# Shaping a nanobody against an SRPBCC family protein

A tryptophan on one of the target's strands, with leucine and isoleucine side chains nearby, marks a hydrophobic patch on this bacterial SRPBCC family protein. The starting nanobody reaches it with CDR3, while CDR1, CDR2 and the framework meet neighbouring loops. All structures and outcomes here are computed, not measured in an assay.

Target: MSDDGQLGTDTVVRFERVLPGPIERVWAYLTTSAHLAGWLGEGTIEPRAGGAVDIGKGHIRGIVTQWKPPRLLAYTWNVFGPDDVESPFPESYVMIELKPHGDDVLLTLTHRPILAGFEGLTRTGWHTLLDMLGALLRGEEPEPRQVLMERNRLRYGVEKLPG

Starting nanobody: QVQLQESGGGLVQPGGSLRLSCAASGRLFSTDLMSWFRQAPGKEREFVAVAVWGSDITFYADSVQGRFTVSRDDAKNTVYLQMNSLKPEDTAVYYCAIWRPLGVLDFKTYWGQGTQVTVSS

Folding the sequences together gives this model.
């Protein structure tokens, strides 16, 4: 028990990717249901601060905390199980920034806080999803998610977990 | 691939204590969330407490904070829920569950069959 302020640190997963432009197209892939389905999952993001986030048929639910098109999207991240049971994971925050990069776009994604011990899974998952996003923006068919997950799991030295 | 068996439920008077146990058969992984949920009649199942397998991280629902304590015995693949200062509103079937994250968007869950806790005079 302590009345005093305590110092702490939060683990952040952060990715940077250079993606083909224009920036408004990248923004559409981050925010529009038709495009989200191809990389992140079936879902909706209401286009305003305070708007609802629903990804993967309710698997991820949250609230938009920042909406500044075409540059800044942030929302909360809450995990739910298949029976609408909220998981014991604490709420976390995803932030995605877009900046011009010549004719391309620099995307920066952060996810915080990452619960201790979950760093590898989080790195693997976002790496995979961003590989899929990049492929779509380049006009390519993404490799199957499971193939990318296995490759990226090995990249980060993550033990294969039975589903 | 994992089976969960709860035990320790029963009838107790208000203010009393119970200790629930949940034994897991099969391999557990360091990112498994060994957790307790409960469901009262006519209500939705709600989170109670969790222990992250392989660390000292625990979380509690606000309604049980300070009264319930979750702990584990790694050698026995067992999680415990010590319930003190029990109230009638704690009456529910208590379920043990494992939440196994497989990535950012992928999860697998395993549920026990539940054990009844009844708090009544």
């Amino acid at each position: 028990m302590s009345d005093d302020g305590q110092l702490g640190t939060d683990t952040v997963v952060r990715f940077e990717r250079v993606l083909p432009g224009p920036i408004e197209r990248v923004w559409a892939y981050l925010t529009t249901s038709a495009h989200l389905a191809g990389w992140l999952g079936e879902g909706t993001i209401e286009p305003r601060a305070g708007g609802a986030v629903d990804i993967g048929k309710g698997h991820i639910r949250g609230i938009v905390t920042q909406w500044k098109p075409p540059r800044l999207l942030a929302y909360t991240w809450n995990v739910f199980g298949p029976d609408d049971v909220e998981s014991p994971f604490p709420e976390s925050y995803v932030m995605i920034e877009l900046k011009p990069h010549g004719d391309d776009v620099l995307l920066t994604l952060t996810h915080r806080p990452i619960l201790a011990g979950f760093e590898g899974l989080t790195r693997t998952g976002w790496h995979t999803l961003l590989d899929m996003l990049g492929a779509l923006l380049r006009g390519e068919e993404p490799e199957p998610r499971q193939v990318l997950m296995e490759r990226n799991r090995l990249r980060y030295g993550v033990e294969k977990l039975p589903g | 691939q994992v089976q969960l068996q709860e035990s320790g439920g029963g009838l107790v008077q208000p203010g009393g204590s119970l200790r629930l146990s949940c034994a897991a058969s099969g391999r557990l992984f360091s990112t498994d969330l060994m957790s307790w949920f409960r469901q009262a009649p006519g209500k939705e199942r709600e989170f109670v407490a969790v222990a992250v397998w392989g660390s000292d991280i625990t979380f509690y629902a606000d309604s049980v904070q300070g009264r319930f304590t979750v702990s584990r015995d790694d050698a026995k693949n067992t999680v415990y829920l010590q319930m003190n200062s029990l109230k009638p509103e704690d009456t529910a079937v208590y379920y043990c569950a494992i939440w196994r994250p497989l990535g950012v968007l992928d999860f697998k869950t395993y549920w026990g069959q539940g054990t009844q806790v009844t708090v009544s005079s």

Numbering is sequential along each chain. Each trial modifies the current lead, initially the starting nanobody.

## 1. Binder positions 33 and 104

With valine in place of Leu33 and serine in place of Val104, predicted binding is far weaker. In the current lead, Leu33 touches target Pro88, Phe89 and Phe118, and Val104 sits against target Trp77 and Trp126. No reliable pose emerges, but both changes remove nonpolar surface, a plausible cost.

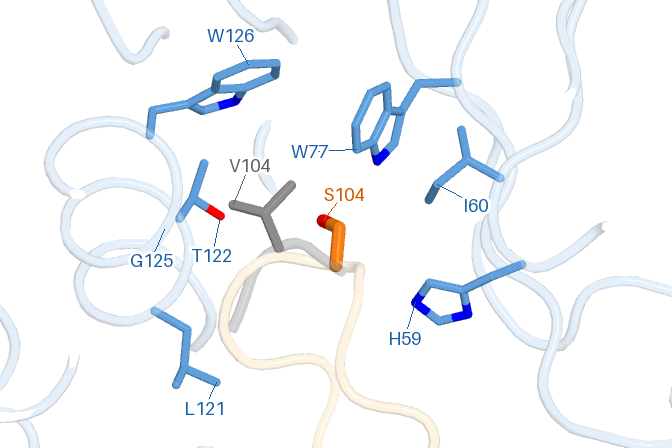
Serine in place of Val104 near target Trp77 and Trp126, with the old side chain gray, the new one orange and target residues blue. Here and below, any dashes link polar atoms that lie close in one sampled model; only those that persist from model to model count as bonds in the text.

## 2. Binder positions 99, 101 and 104

The binder takes phenylalanine in place of Trp99, arginine in place of Pro101 and isoleucine in place of Val104. Its modelled grip loosens greatly. Trp99 lies along the target loop from Phe80 to Pro88, and Pro101 meets target Phe89, Phe118 and Leu121. A smaller ring or a charge among nonpolar groups could hurt, though the variant cannot be placed confidently.

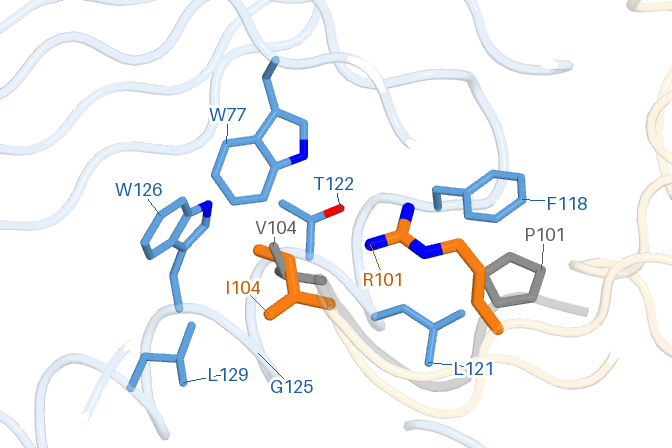
Isoleucine in place of Val104 and arginine in place of Pro101, near target Trp77, Phe118 and Leu121.

## 3. Binder positions 101 and 108

All told, the variant with leucine in place of Pro101 and threonine in place of Lys108 is predicted to bind far more weakly. Lys108 touches only target Gly163, while Pro101 may brace CDR3 as well as contact target Phe118. Without a dependable new pose, that remains conjecture.

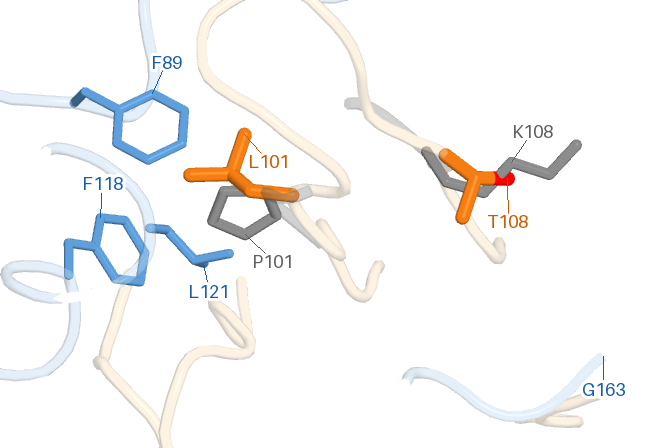
Leucine in place of Pro101 and threonine in place of Lys108, with target Phe118 and Gly163.

## 4. Binder positions 33 and 107

With glutamine in place of Leu33 and leucine in place of Phe107, computed binding falls sharply. The new contacts are uncertain. Glutamine would bring a polar amide to target Phe89 and Phe118, and leucine removes the ring resting on target Val79, so either could be responsible.

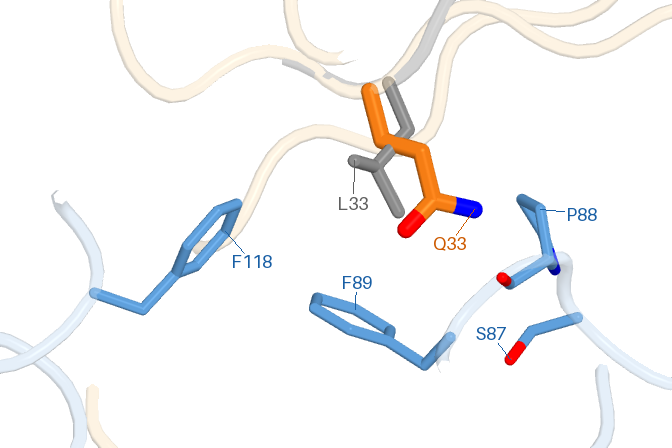
Glutamine in place of Leu33, overlaid on the current lead's pose beside target Pro88, Phe89 and Phe118.

## 5. Binder positions 35, 100 and 110

The binder receives phenylalanine in place of both Ser35 and Arg100, and serine in place of Tyr110. Its predicted grip tightens, making this the current lead.

In CDR1, Ser35 only grazes target Pro88, whereas Phe35 rests on target Pro82 and Val85. Framework Phe37 and Phe47 gain contacts with that same loop. Meanwhile, positions 100 and 110 lose their hydrogen bonds to the backbone of target Pro162 and Gly163. Fuller loop packing may outweigh those losses, but no change is tested alone.

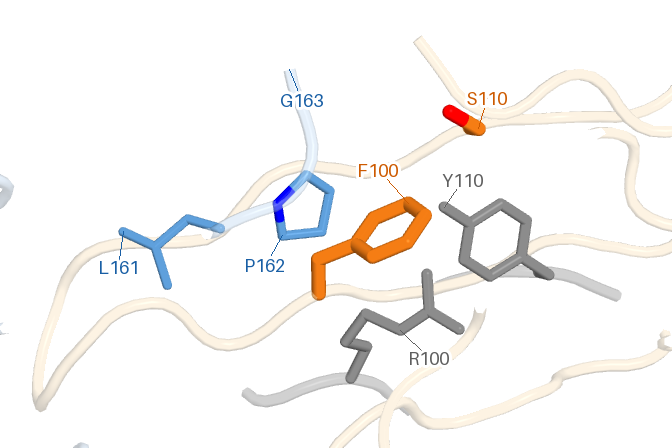
Phenylalanine in place of Arg100 and serine in place of Tyr110, near target Leu161, Pro162 and Gly163.

## 6. Binder positions 35, 100 and 106

The variant with proline in place of Phe35 and threonine in place of both Phe100 and Asp106 is expected to bind far more weakly. Phe100 has no lasting contact, but Asp106 forms a salt bridge with target Arg145. Losing that charge or the ring at 35 could matter, and proline may distort the backbone. No trustworthy pose settles the question.

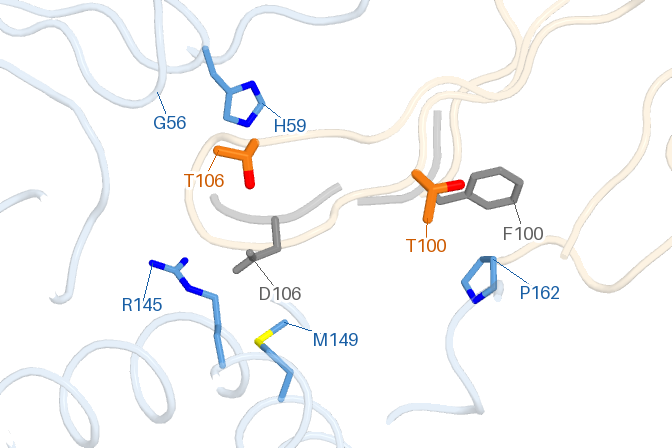
Threonine in place of Asp106 and Phe100, overlaid on the current lead's pose with target Arg145, Met149 and Pro162.

## 7. Binder positions 99 and 109

With glycine in place of Trp99 and glutamate in place of Thr109, predicted binding is far weaker. Trp99 spans target His59, Val79 through Pro82, and Ser87, while Thr109 also touches Pro82. The variant's placement is unresolved, but deleting the broad indole ring probably leaves a gap.

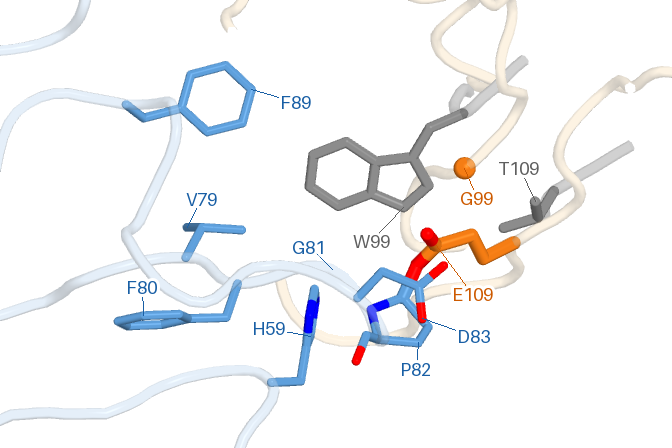
Glycine in place of Trp99 and glutamate in place of Thr109, beside target Phe80, Gly81 and Pro82.

## 8. Binder positions 29 and 105

The binder takes methionine in place of Phe29 and valine in place of Leu105. Its modelled grip strengthens, and both changes join the current lead.

In CDR1, Met29 keeps contact with target Glu159 but not Lys160. In CDR3, Leu105 reaches target Leu40, Ile55, Ile60 and Trp77, whereas Val105 sits against Trp77 and Leu129. A compact side chain may seat the loop more comfortably, though the contacts alone do not explain the gain.

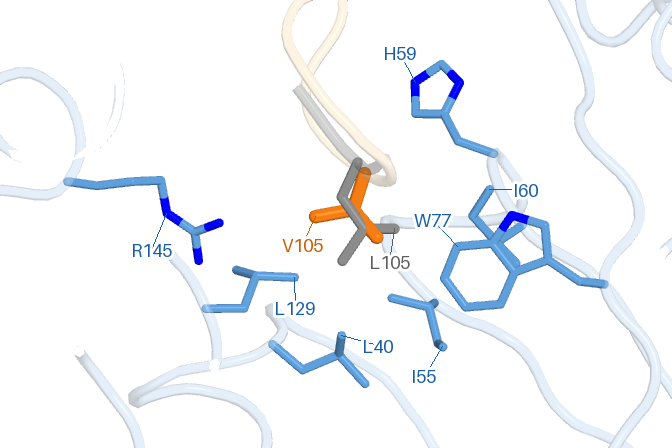
Valine in place of Leu105, among target Leu40, Ile60, Trp77 and Leu129.

## 9. Binder positions 35 and 100

Overall, the variant with tyrosine in place of Phe35 and arginine back in place of Phe100 is predicted to bind more strongly, and becomes the current lead.

Tyr35 preserves the packing against target Pro82 and Val85 and adds a hydrogen bond to the backbone of target Glu86. Position 100 only brushes the target's tail, before and after. The added hydroxyl is an attractive explanation, although arginine may also suit a loosely packed position better.

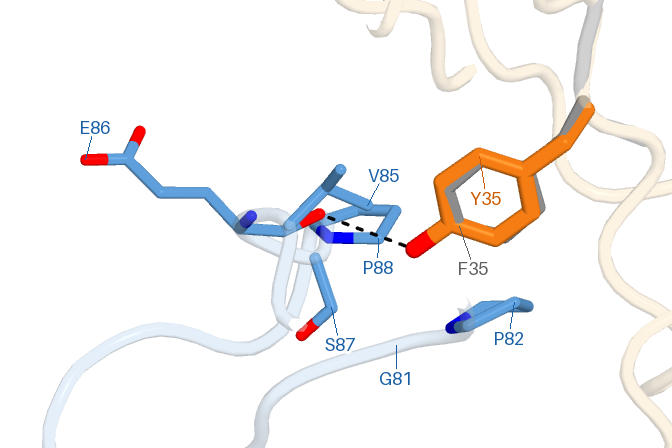
Tyrosine in place of Phe35, beside target Pro82, Val85 and Glu86.

## 10. Binder positions 104 and 105

With leucine in place of Val104 and isoleucine in place of Val105, computed binding is much weaker. Position 104 adds target Trp77 and Leu129 to its contacts, and 105 trades Leu129 for target Arg145. However, binder Phe107 loses target Ile60 and Val79, suggesting that extra bulk displaces a neighbour.

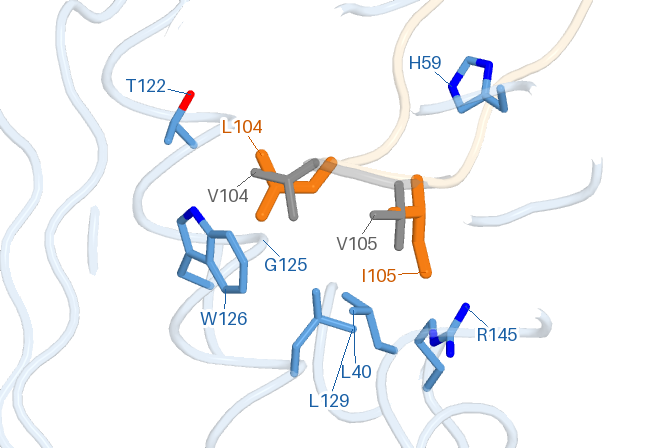
Leucine in place of Val104 and isoleucine in place of Val105, near target Trp126, Leu129 and Arg145.

## 11. Binder positions 101 and 107

The binder receives glutamate in place of Pro101 and tryptophan in place of Phe107. Its predicted hold weakens greatly. Where proline now only skims the surface, glutamate presses against target Phe118 and Leu121, probably poor company for a charge. Trp107 exchanges target Ile60 for Phe89, and binder Tyr35 loses its hydrogen bond.

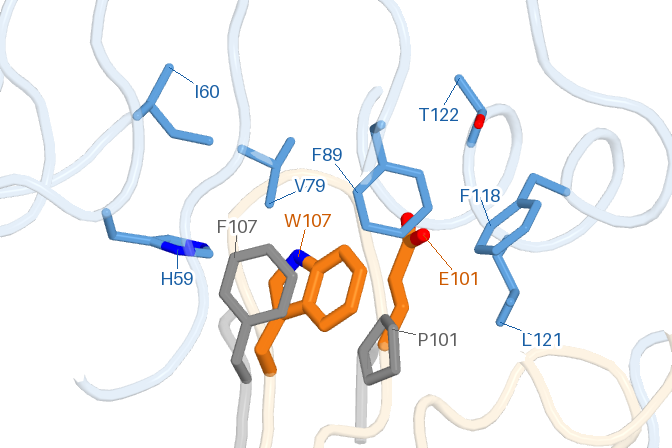
Tryptophan in place of Phe107 and glutamate in place of Pro101, with target Val79, Phe89 and Phe118.

## 12. Binder positions 35, 102 and 106

The variant with methionine in place of Tyr35, isoleucine in place of Leu102 and phenylalanine in place of Asp106 is expected to bind far more weakly. Leu102 touches target Leu161, and its backbone hydrogen-bonds to target Arg153. No convincing pose results, but removing the Tyr35 hydroxyl and the Asp106 charge would sacrifice polar links on separate parts of the site.

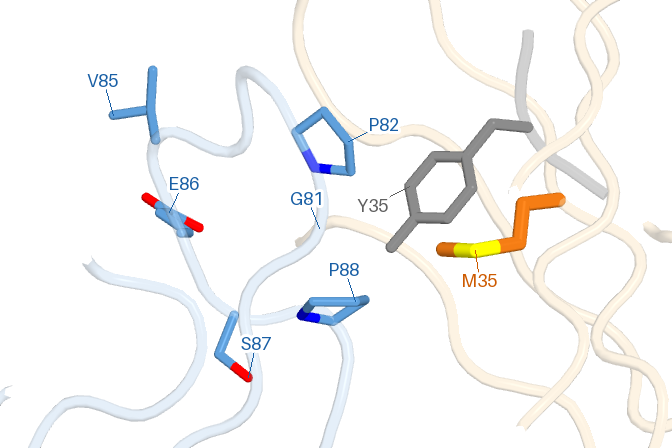
Methionine in place of Tyr35, near target Pro82, Val85 and Glu86.

## 13. Binder positions 101 and 105

With glutamate in place of Pro101 and leucine in place of Val105, predicted binding drops steeply. The new geometry is uncertain. Earlier leads accommodate leucine against target Trp77, so suspicion falls more on placing a charge near target Phe118, as in trial 11.

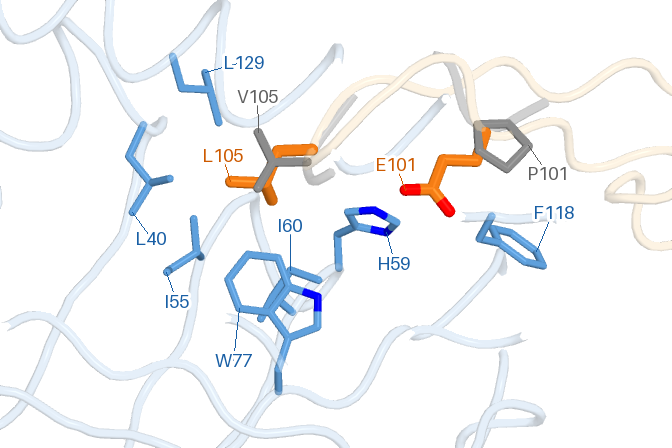
Leucine in place of Val105 and glutamate in place of Pro101, with target Trp77, Phe118 and Leu129.

## 14. Binder positions 50 and 104

The binder takes isoleucine in place of Val50 and tyrosine in place of Val104. Its computed grip is much looser. Val50 in CDR2 touches target Pro88, and Val104 nestles against the target helix at Thr122, Gly125 and Trp126. Crowding is plausible, with no reliable pose to confirm it.

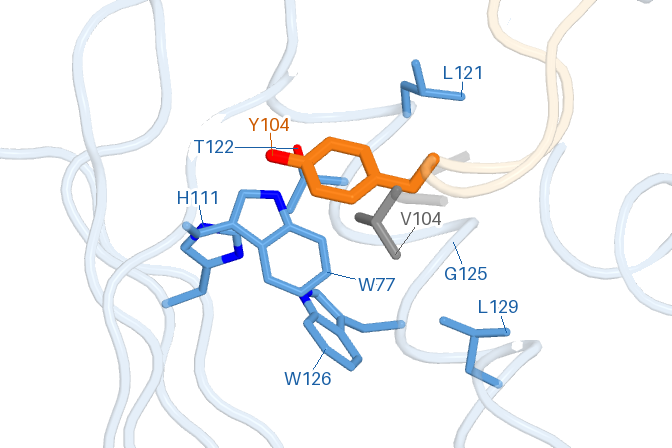
Tyrosine in place of Val104, beside target Thr122, Gly125 and Trp126.

## 15. Binder positions 33 and 103

All told, the variant with tyrosine in place of Leu33 and phenylalanine in place of Gly103 is predicted to bind far more weakly. Glycine hardly meets the target, while Phe103 reaches target Thr128, Leu129 and Arg145, among others. Yet Tyr33 loses target Pro88, and binder Tyr35 leaves target Val85 and Glu86 for Asp84 and Phe89. The added packing apparently fails to repay that rearrangement.

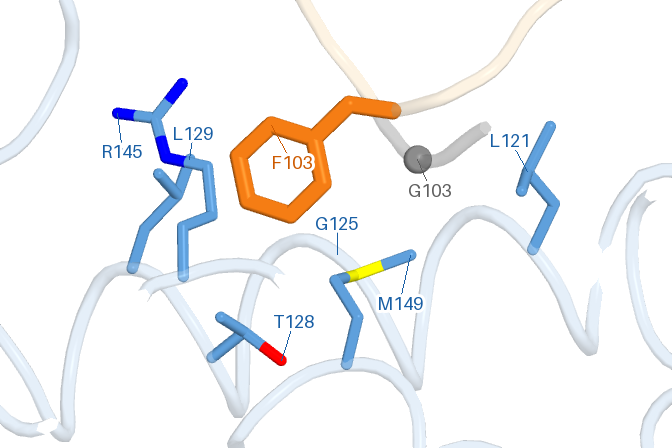
Phenylalanine in place of Gly103, among target Thr128, Leu129, Arg145 and Met149.

## 16. Binder positions 104 and 106

With tryptophan in place of both Val104 and Asp106, modelled binding is far weaker. Trp104 reaches target Trp77, Phe89 and Phe118 and hydrogen-bonds to Thr122. Trp106 still touches target Arg145 but cannot form the salt bridge. CDR1 also loses contacts with target Glu159 and Phe118, so the large rings may compromise the wider fit.

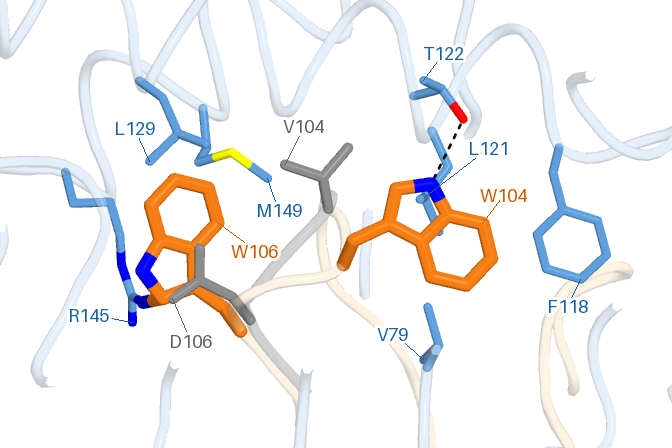
Tryptophan in place of Val104 and Asp106, near target Phe118, Thr122 and Arg145.

## 17. Binder positions 31 and 35

The binder receives leucine in place of Thr31 and methionine in place of Tyr35. Its predicted grip slackens greatly. Position 31 keeps target Phe118 but swaps Leu121 for Gly117. Met35 retains target Pro82 while losing Val85 and the Glu86 hydrogen bond, suggesting that a flexible chain substitutes poorly for the phenol ring.

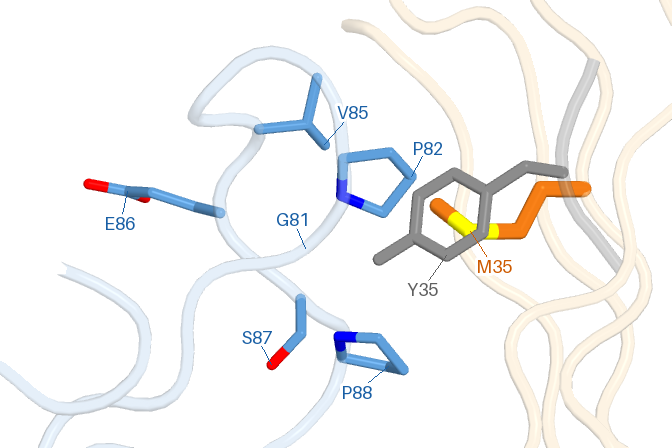
Methionine in place of Tyr35, with target Pro82, Val85 and Glu86.

## 18. Binder positions 57 and 99

The variant with arginine in place of Ile57 and phenylalanine in place of Trp99 is expected to bind far more weakly. In CDR2, packing against target Pro88 and Leu115 gives way to a hydrogen bond to the Pro88 backbone. Phe99 keeps target Phe80 through Pro82 but trades Val79 for His59. The binder shifts and CDR1 loses contacts, which could stem from either change.

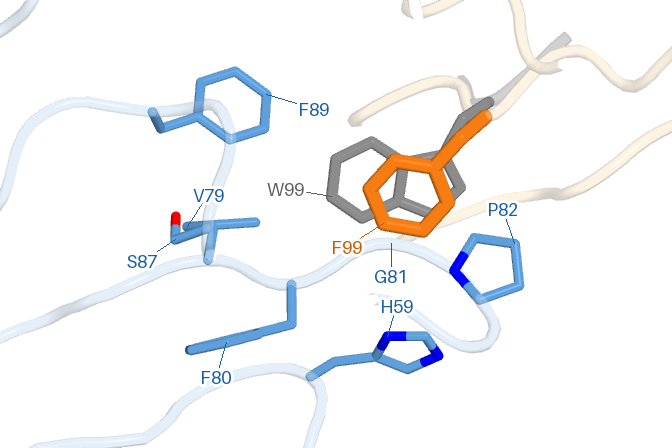
Phenylalanine in place of Trp99, beside target His59, Val79 and Phe80.

## What this target wants

The best design comes from trial 9 and is predicted to bind far better than the start. It carries methionine in place of Phe29, tyrosine in place of Ser35, valine in place of Leu105 and serine in place of Tyr110.

Final nanobody: QVQLQESGGGLVQPGGSLRLSCAASGRLMSTDLMYWFRQAPGKEREFVAVAVWGSDITFYADSVQGRFTVSRDDAKNTVYLQMNSLKPEDTAVYYCAIWRPLGVVDFKTSWGQGTQVTVSS

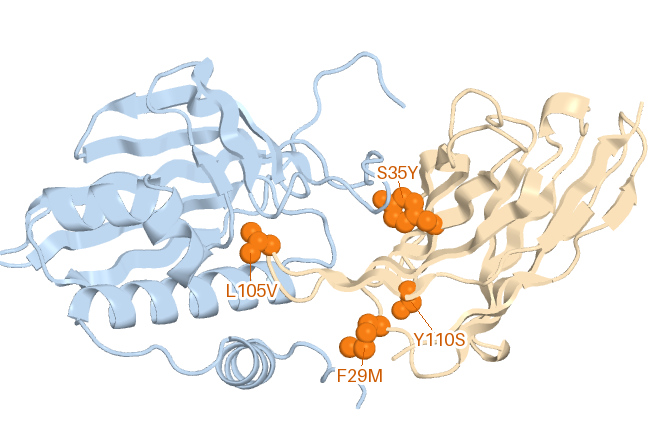
The final complex, with the target pale blue, the binder pale orange and side chains that differ from the start as orange spheres.

Every trial combines changes, so individual preferences are inferences. Along the target loop around Pro82, the predictions favor aromatic binder residues: Trp99, framework Phe37, and Tyr35 with its hydrogen bond to the target backbone. Against target Trp77 and the adjacent helix, they favor compact valines at binder positions 104 and 105, with Phe107 covering target Ile60 and Val79.

They also favor keeping binder Leu33, Val50 and Ile57 nonpolar around target Pro88, retaining binder Pro101, and pairing binder Asp106 with target Arg145. They discourage charge at binder position 101, extra bulk at 103 to 105, and loss of the rings at 35 and 99. Larger side chains often gain local contacts while others disappear elsewhere, so the predictions favor a binder that fits the loop and the hydrophobic patch together.